Biochemist: The target is a YbjN domain-containing protein from Chloroflexota: MIQTYFNQLEAAFAQFTAVSFVLESAIHLEPRPGNQGYVYGTVVFTDQSRFFFREYLDVAAGKIEKLMYTYHYQDAANQLLFRYDNAQHKPALLFLEHKHIGDTDIIQADAPVLSEVLLEIAQMREWV

The starting nanobody, numbered sequentially along its chain, is: EVQLVESGGGLVQAGGSLRLSCVASGINVGKGLLAWYRQPPGNERDWVATIYRRITLYADSVKGRFTVSRDNAKNTLYLQMNSLEPEDTATYYCWDERNYIWGQGTLVTVSS

Modelled complex:
């Protein structure tokens, strides 16, 4: 069920953002027709870096599928530090799911879970 | 299909030790974001410890007494519990964050 996923995601977001290095956080969960869903959120960190994410979701064969997603982390100057997404590129990549590292590097990377990305940010910034 | 099976619970005297195991199938424990939770009788589940890559995190109530670890060859997550107190009495659950899967739980009873 999409609502079960929403509840789980909201709980994870609360747990992983209730920390001293987060200044602001917001999450928005929107059910859609056909047992689909849209989730987006933001986090502002104490060093003024920012995290945005979105997930467009479908339930197929009793499982959640992320049809489209973005997990985007940038510094206080709006420079990209990393982004996971499955957007199409020109020219096309050899892999759909990928991670941008800074402005120039793109590597294959499976779709992450929100809590994994939040922990990656915390580790990168040495907050944990 | 993802499954988590806990074991190692039992009755122990205060000050004693136990090691809990969580054998996983359908996931790679070495790459997973995994956690231990516990549910004291009549209460909600409380977070105990988390392991992900090189990160380990602990609830304040268990820090210094409990150690989370894993054995990738056995695809097993462990919780080493030392200096047990009656307040540690609970059913302990293994949790897979990526798949939102709980194990069945293993009961730990600490008597005074």
């Amino acid at each position: 069920m999409i609502q079960t996923y929403f509840n789980q995601l909201e709980a994870a977001f609360a747990q992983f953002t209730a920390v001293s290095f987060v200044l602001e956080s917001a999450i928005h969960l929107e059910p859609r027709p056909g047992n689909q869903g849209y989730v987006y959120g933001t986090v502002v960190f104490t060093d003024q870096s920012r995290f945005f994410f979105r997930e467009y979701l479908d339930v197929a064969a009793g499982k959640i599928e992320k049809l489209m997603y973005t997990y985007h982390y940038q510094d206080a100057a709006n420079q990209l530090l990393f982004r996971y997404d499955n957007a199409q590129h020109k020219p096309a990549l050899l892999f759909l799911e990928h991670k941008h590292i800074g402005d120039t590097d793109i590597i294959q990377a499976d779709a992450p879970v929100l809590s994994e990305v939040l922990l990656e940010i915390a580790q990168m910034r040495e907050w944990v | 299909e993802v499954q988590l099976v806990e074991s190692g619970g039992g009755l122990v005297q205060a000050g004693g030790s136990l090691r809990l195991s969580c054998v996983a199938s359908g996931i790679n424990v070495g790459k997973g974001l995994l956690a231990w939770y516990r549910q004291p009788p009549g209460n909600e589940r409380d977070w105990v410890a988390t392991i992900y890559r090189r990160i380990t995190l602990y609830a304040d109530s268990v820090k210094g007494r409990f150690t989370v670890s894993r054995d990738n060859a056995k695809n097993t997550l462990y919780l080493q519990m030392n200096s047990l107190e009656p307040e540690d009495t609970a059913t302990y659950y293994c949790w897979d964050e990526r798949n939102y899967i709980w194990g069945q739980g293993t009961l730990v009873t600490v008597s005074s």

Structural biologist: Every structure and change in binding we discuss is predicted, not measured.

Biochemist: The first candidate is L33Y/I55V. Binder Leu33 in CDR1 rests against target Ser115, Glu116 and Leu119, while Ile55 in CDR2 meets target Leu119 and Gln123. How would you describe the impact on binding?

Structural biologist: Negative, most likely. No reliable pose emerges. Tyrosine adds bulk and valine shortens a hydrophobic side chain, but I can't separate their effects. The starting design remains our template, the best so far.

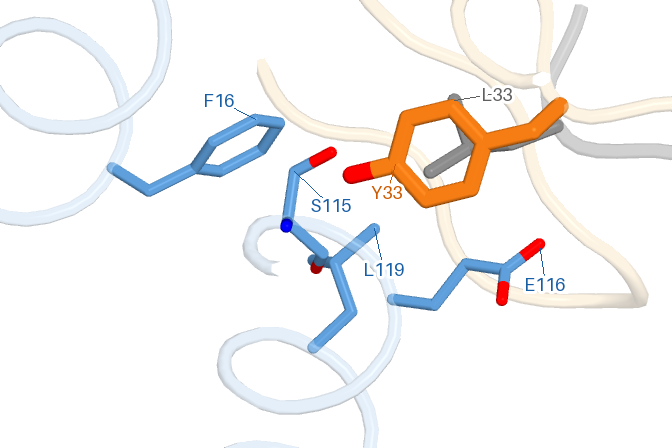
L33Y beside target Ser115, Glu116 and Leu119, with the old side chain gray, the new one orange and target residues blue. The close-ups each come from a single predicted structure, whose polar contacts are dashed; only those that persist from model to model count as bonds in the text.

Biochemist: Tyr100 in CDR3 lies against target Tyr5 and Gln8. Does Y100N undermine what the template already does well?

Structural biologist: Yes, predicted binding weakens, and the binder's placement is uncertain. Asparagine may give up the ring's packing without offering anything in exchange.

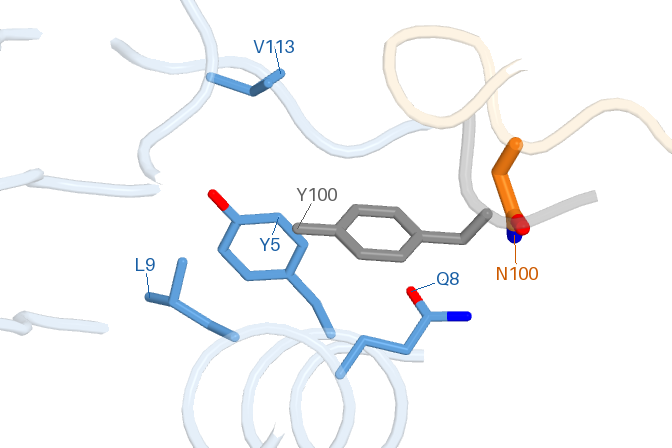
Y100N near target Tyr5 and Gln8.

Biochemist: Would L33A, trimming the leucine that touches target Ser115, Glu116 and Leu119, be a step backward?

Structural biologist: Yes, modelled binding worsens. There is no dependable pose to inspect, but this template may need leucine to reach that helix.

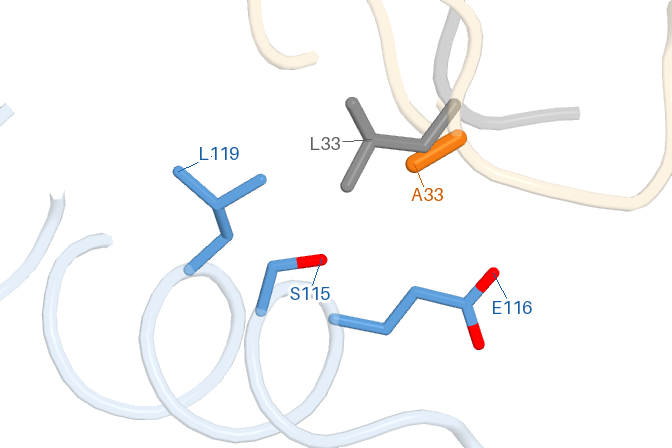
L33A with target Ser115, Glu116 and Leu119.

Biochemist: I55L rearranges the side chain facing target Leu119 and Gln123. What is its impact?

Structural biologist: Negative, by prediction, with the new contacts unresolved. Both residues are hydrophobic and equal in size, so isoleucine's branching near the backbone may matter.

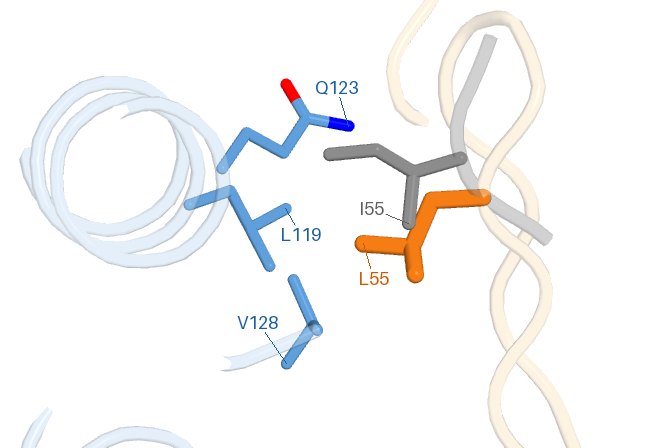
I55L beside target Leu119, Gln123 and Val128.

Biochemist: Arg98 in CDR3 hydrogen-bonds to the target's Ala111 backbone, leans on its Val113 and forms a salt bridge with its Glu116. Does R98V undermine the template?

Structural biologist: Yes, it is expected to bind less well. No clear pose results, but valine has neither the charge nor the side-chain donors for those polar interactions.

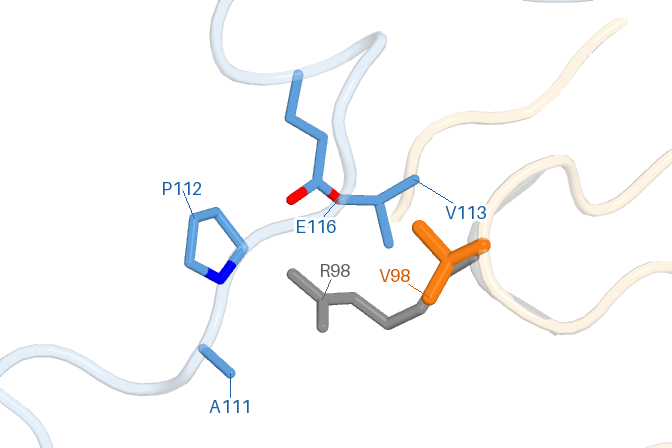
R98V laid onto the template's pose, with target Ala111, Val113 and Glu116.

Biochemist: Would Y100H, changing the ring against target Tyr5 and Gln8, be a step backward?

Structural biologist: No, a predicted step forward, and it becomes the template. His100 loses the contact with target Tyr5 but stays against Gln8 and adds a hydrogen bond to it. A compact polar ring may suit that glutamine's amide.

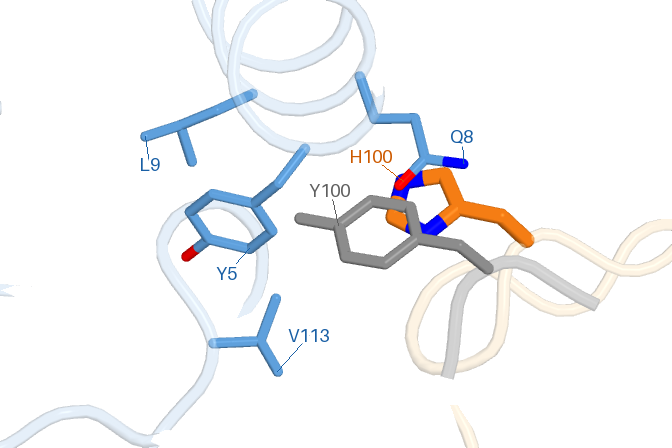
Y100H near target Tyr5 and Gln8.

Biochemist: Tyr52 in CDR2 sits against target Glu116 and Leu119. How does Y52H affect binding?

Structural biologist: Very negatively, in the prediction. The binder has no convincing placement. Perhaps the smaller ring covers that helix poorly with the rest of this template unchanged.

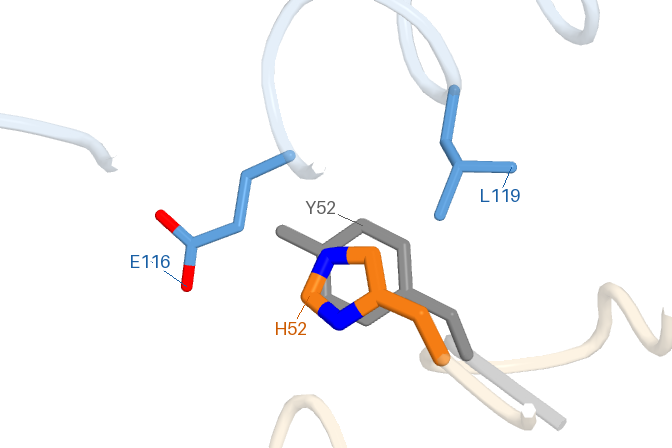
Y52H with target Glu116 and Leu119.

Biochemist: Y52H/H100G pairs that mutation with removal of the histidine bonded to target Gln8. Does it undermine the template?

Structural biologist: No, it builds on it, improving predicted binding, and both mutations carry forward. The pose shifts: His52 touches target Leu119, and Gly100 only grazes target Gln8. Binder Leu33 trades target Leu119 for Val113, and binder Glu97 stops packing against target Ser115. Framework Tyr37 gains packing and a hydrogen bond to the backbone at target Ala11. Since Y52H alone fares badly, glycine probably permits a seating that accommodates His52.

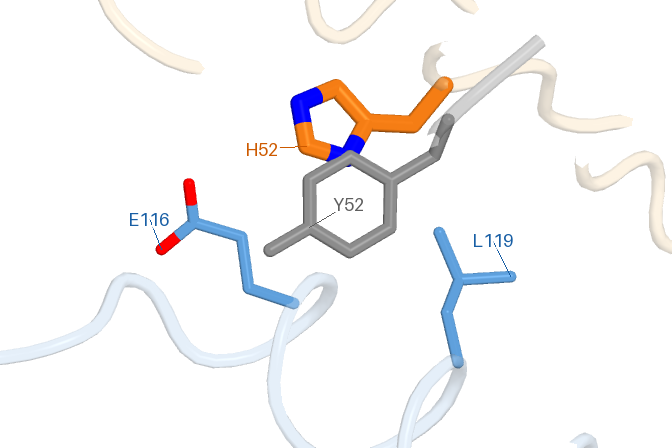
The Y52H mutation of Y52H/H100G, with target Glu116 and Leu119.

Biochemist: In CDR3, Trp95 now covers target Gln8, Ala11 and Ala12, and Arg98 pairs with target Glu116. Would W95F/R98M be a step backward?

Structural biologist: Yes, computed binding worsens sharply, leaving no trustworthy pose. The smaller aromatic surface, the lost charge or both could be responsible.

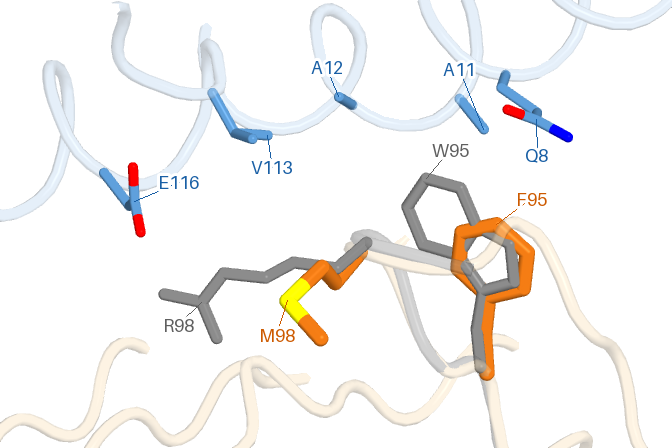
W95F/R98M laid onto the template's pose, with target Gln8, Ala11, Ala12 and Glu116.

Biochemist: Thr56 in CDR2 just brushes target Val128. What impact does T56M have?

Structural biologist: A strongly negative one is predicted, without a settled pose. So faint a contact doesn't explain that; threonine may instead help shape the loop.

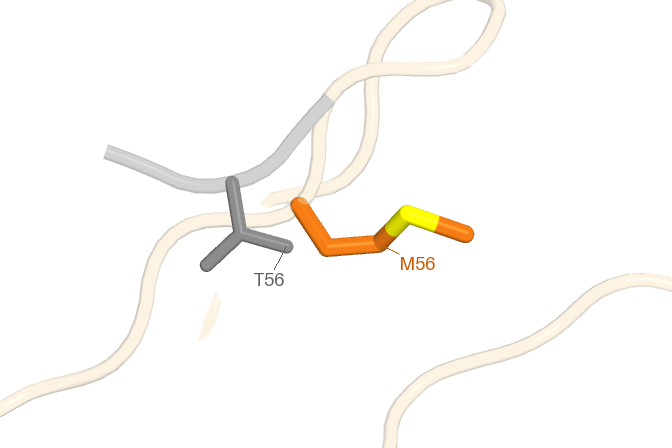
T56M, with no target residue close enough to be drawn.

Biochemist: Does G100D, adding an acid where the binder grazes target Gln8, undermine the template?

Structural biologist: Yes, severely, in the model. I can't place the aspartate, but its charge or the loss of glycine's flexibility could disturb the shifted pose.

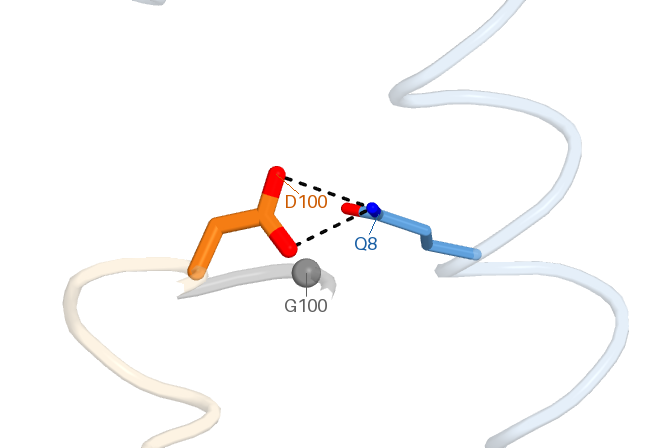
G100D beside target Gln8.

Biochemist: And would G100L, putting a hydrophobic side chain by that same glutamine, be a step backward?

Structural biologist: Yes, a large predicted one, again with uncertain contacts. As both acidic and hydrophobic replacements suffer, this template probably needs glycine's small size or backbone freedom.

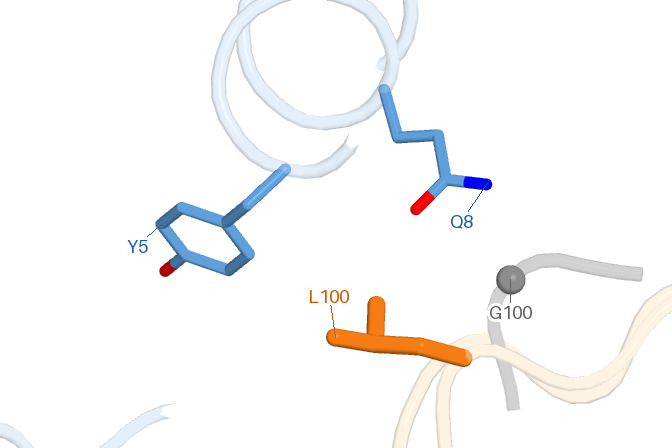
G100L near target Tyr5 and Gln8.

Biochemist: In CDR2, Thr56 skims target Val128, while Leu57 nestles among target Val19, Phe21, Leu118 and Leu119. How would you describe the impact of T56W/L57W?

Structural biologist: Strongly negative, most likely. The prediction offers no firm pose. Tryptophan may overfill the hydrophobic patch that leucine fits, though a mutation at binder position 56 can be costly by itself.

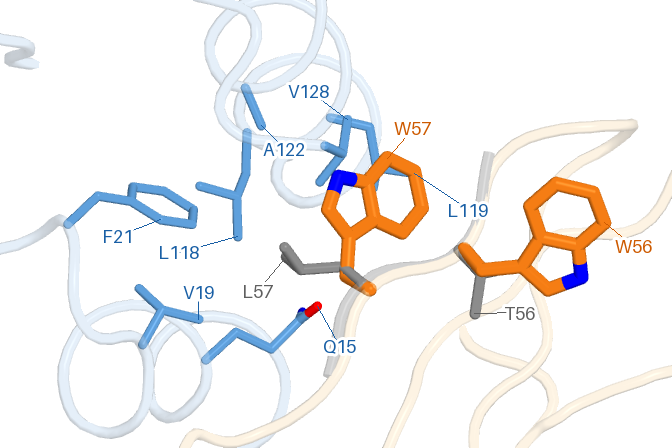
T56W/L57W laid onto the template's pose, with target Val19, Phe21, Leu118, Leu119 and Val128.

Biochemist: Binder Leu33 now rests on target Val113 and Ser115. Does L33A undermine this template?

Structural biologist: No, it builds on it with a large predicted gain and becomes the template. Ala33 hardly reaches the target, but binder Thr50 now meets target Leu119, His52 moves from that leucine to target Glu116, and Glu97 gains a hydrogen bond to the target's Leu114 backbone. Less bulk seemingly lets its neighbors settle against the helix. The same mutation hurts the starting design, so its value depends on the surrounding residues.

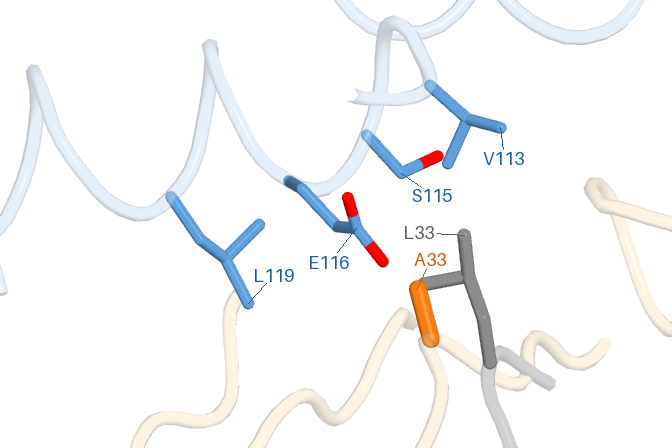
L33A with target Val113, Ser115, Glu116 and Leu119.

Biochemist: Gly32 in CDR1 makes only glancing contact with target Glu116. Would G32K be a step backward?

Structural biologist: No, the prediction is more like standing still, so the template keeps glycine. Lysine could in principle pair with that glutamate, but it holds no consistent target contact and may stay in solvent.

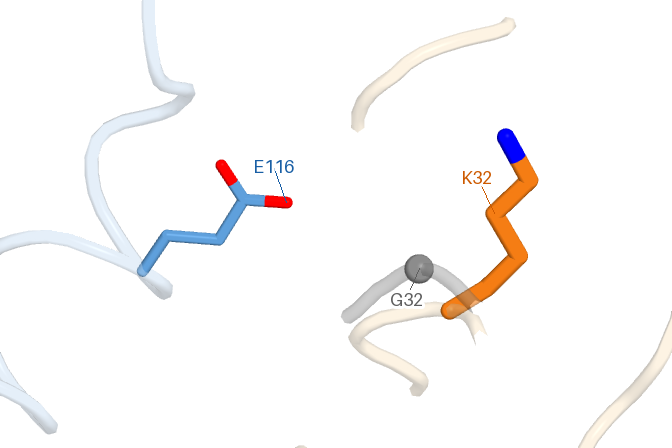
G32K near target Glu116.

Biochemist: His52 lies against target Glu116. What is the impact of restoring tyrosine with H52Y?

Structural biologist: Heavily negative, as computed, and no pose is well defined. Tyrosine is preferred in the earlier template, but with binder Gly100 and Ala33 the larger ring may no longer fit.

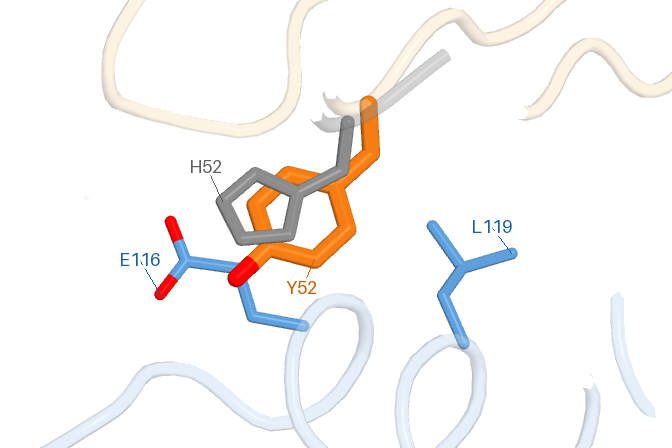
H52Y with target Glu116 and Leu119.

Biochemist: Arg98 now engages target Ala111, Val113 and Glu116, and Gly100's backbone hydrogen-bonds to target Gln8. Does R98I/G100A undermine that?

Structural biologist: Yes, expected binding falls steeply, with no reliable geometry. Isoleucine cannot make the salt bridge, and alanine may restrict the backbone, but their shares are unknown.

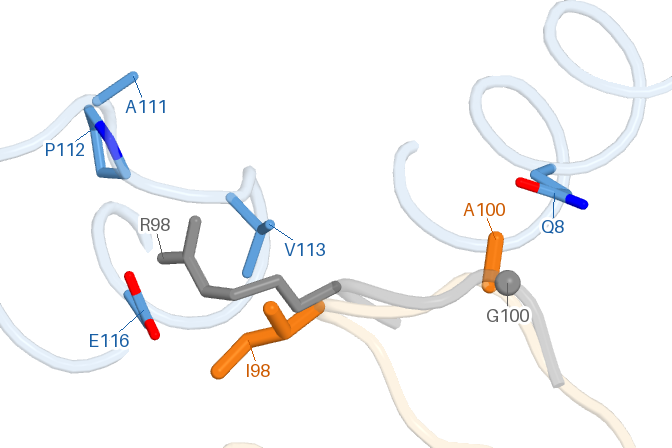
R98I/G100A laid onto the template's pose, with target Gln8, Ala111, Val113 and Glu116.

Biochemist: E97N/R98V replaces that arginine along with Glu97, which touches target Val113 and hydrogen-bonds to the target's Leu114 and Ser115 backbone and Ser115 side chain. Is it a step backward?

Structural biologist: Yes, modelled binding is far worse, and the contacts can't be assigned. Asparagine may be too short for glutamate's network, though losing arginine could also account for the drop.

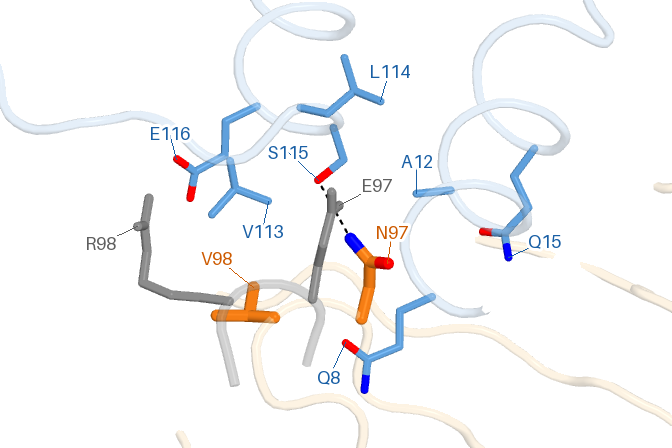
E97N/R98V beside target Val113, Leu114, Ser115 and Glu116.

Biochemist: Ile51 in CDR2 scarcely reaches target Leu119. How would you describe the impact of I51V?

Structural biologist: Negligible, most likely, so the template stays. Valine's modelled contact is just as marginal, which may be why losing one carbon matters little.

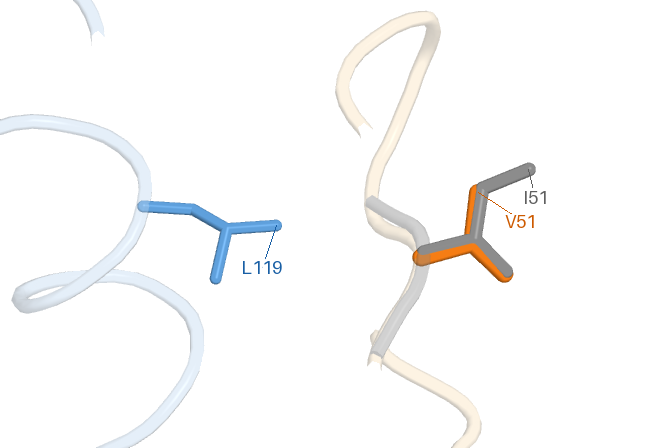
I51V near target Leu119.

Biochemist: Which design comes out best overall?

Structural biologist: The one carrying L33A/Y52H/Y100G, which has a confidently modelled interface and is predicted to bind far better than the start: EVQLVESGGGLVQAGGSLRLSCVASGINVGKGALAWYRQPPGNERDWVATIHRRITLYADSVKGRFTVSRDNAKNTLYLQMNSLEPEDTATYYCWDERNGIWGQGTLVTVSS

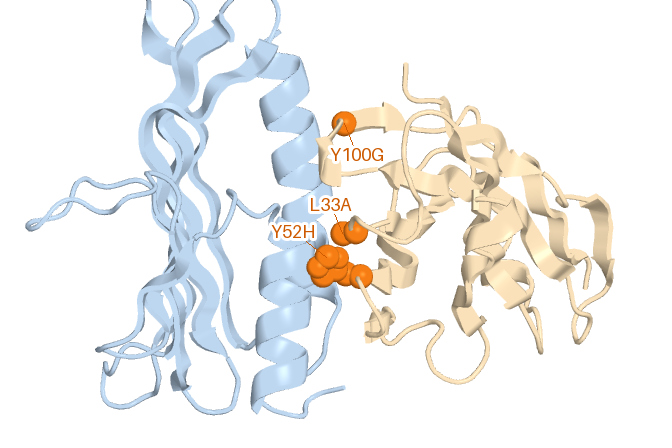
The final complex, with the target pale blue, the binder pale orange and the changes L33A/Y52H/Y100G as orange spheres.

Biochemist: So what does this target want from a binder?

Structural biologist: The predictions favor hydrophobic packing flanked by polar anchors. In CDR2, medium-sized aliphatic Ile55 and Leu57 cover the patch around target Leu119. In CDR3, long, charged Glu97 and Arg98 hold the target's stretch from Ala111 to Glu116, while Trp95 lays a broad ring over target Gln8, Ala11 and Ala12. Support for binder Leu57, Trp95 and Glu97 comes mainly from contacts, since none is mutated alone.

The unchanged framework contributes too. Its Tyr37, Trp47 and neighboring CDR2 residue Thr50 hydrogen-bond to target Gln15, its Asp60 bonds to the target backbone at Ala18 and Ser20, and its Trp102 rests on target Ala11.

The predictions also favor binder Ala33, His52 and Gly100 as a combination. With that in place, they argue against more bulk at those positions, and the earlier candidates caution against replacing binder Thr56, reshaping Ile55 or removing Arg98's charge.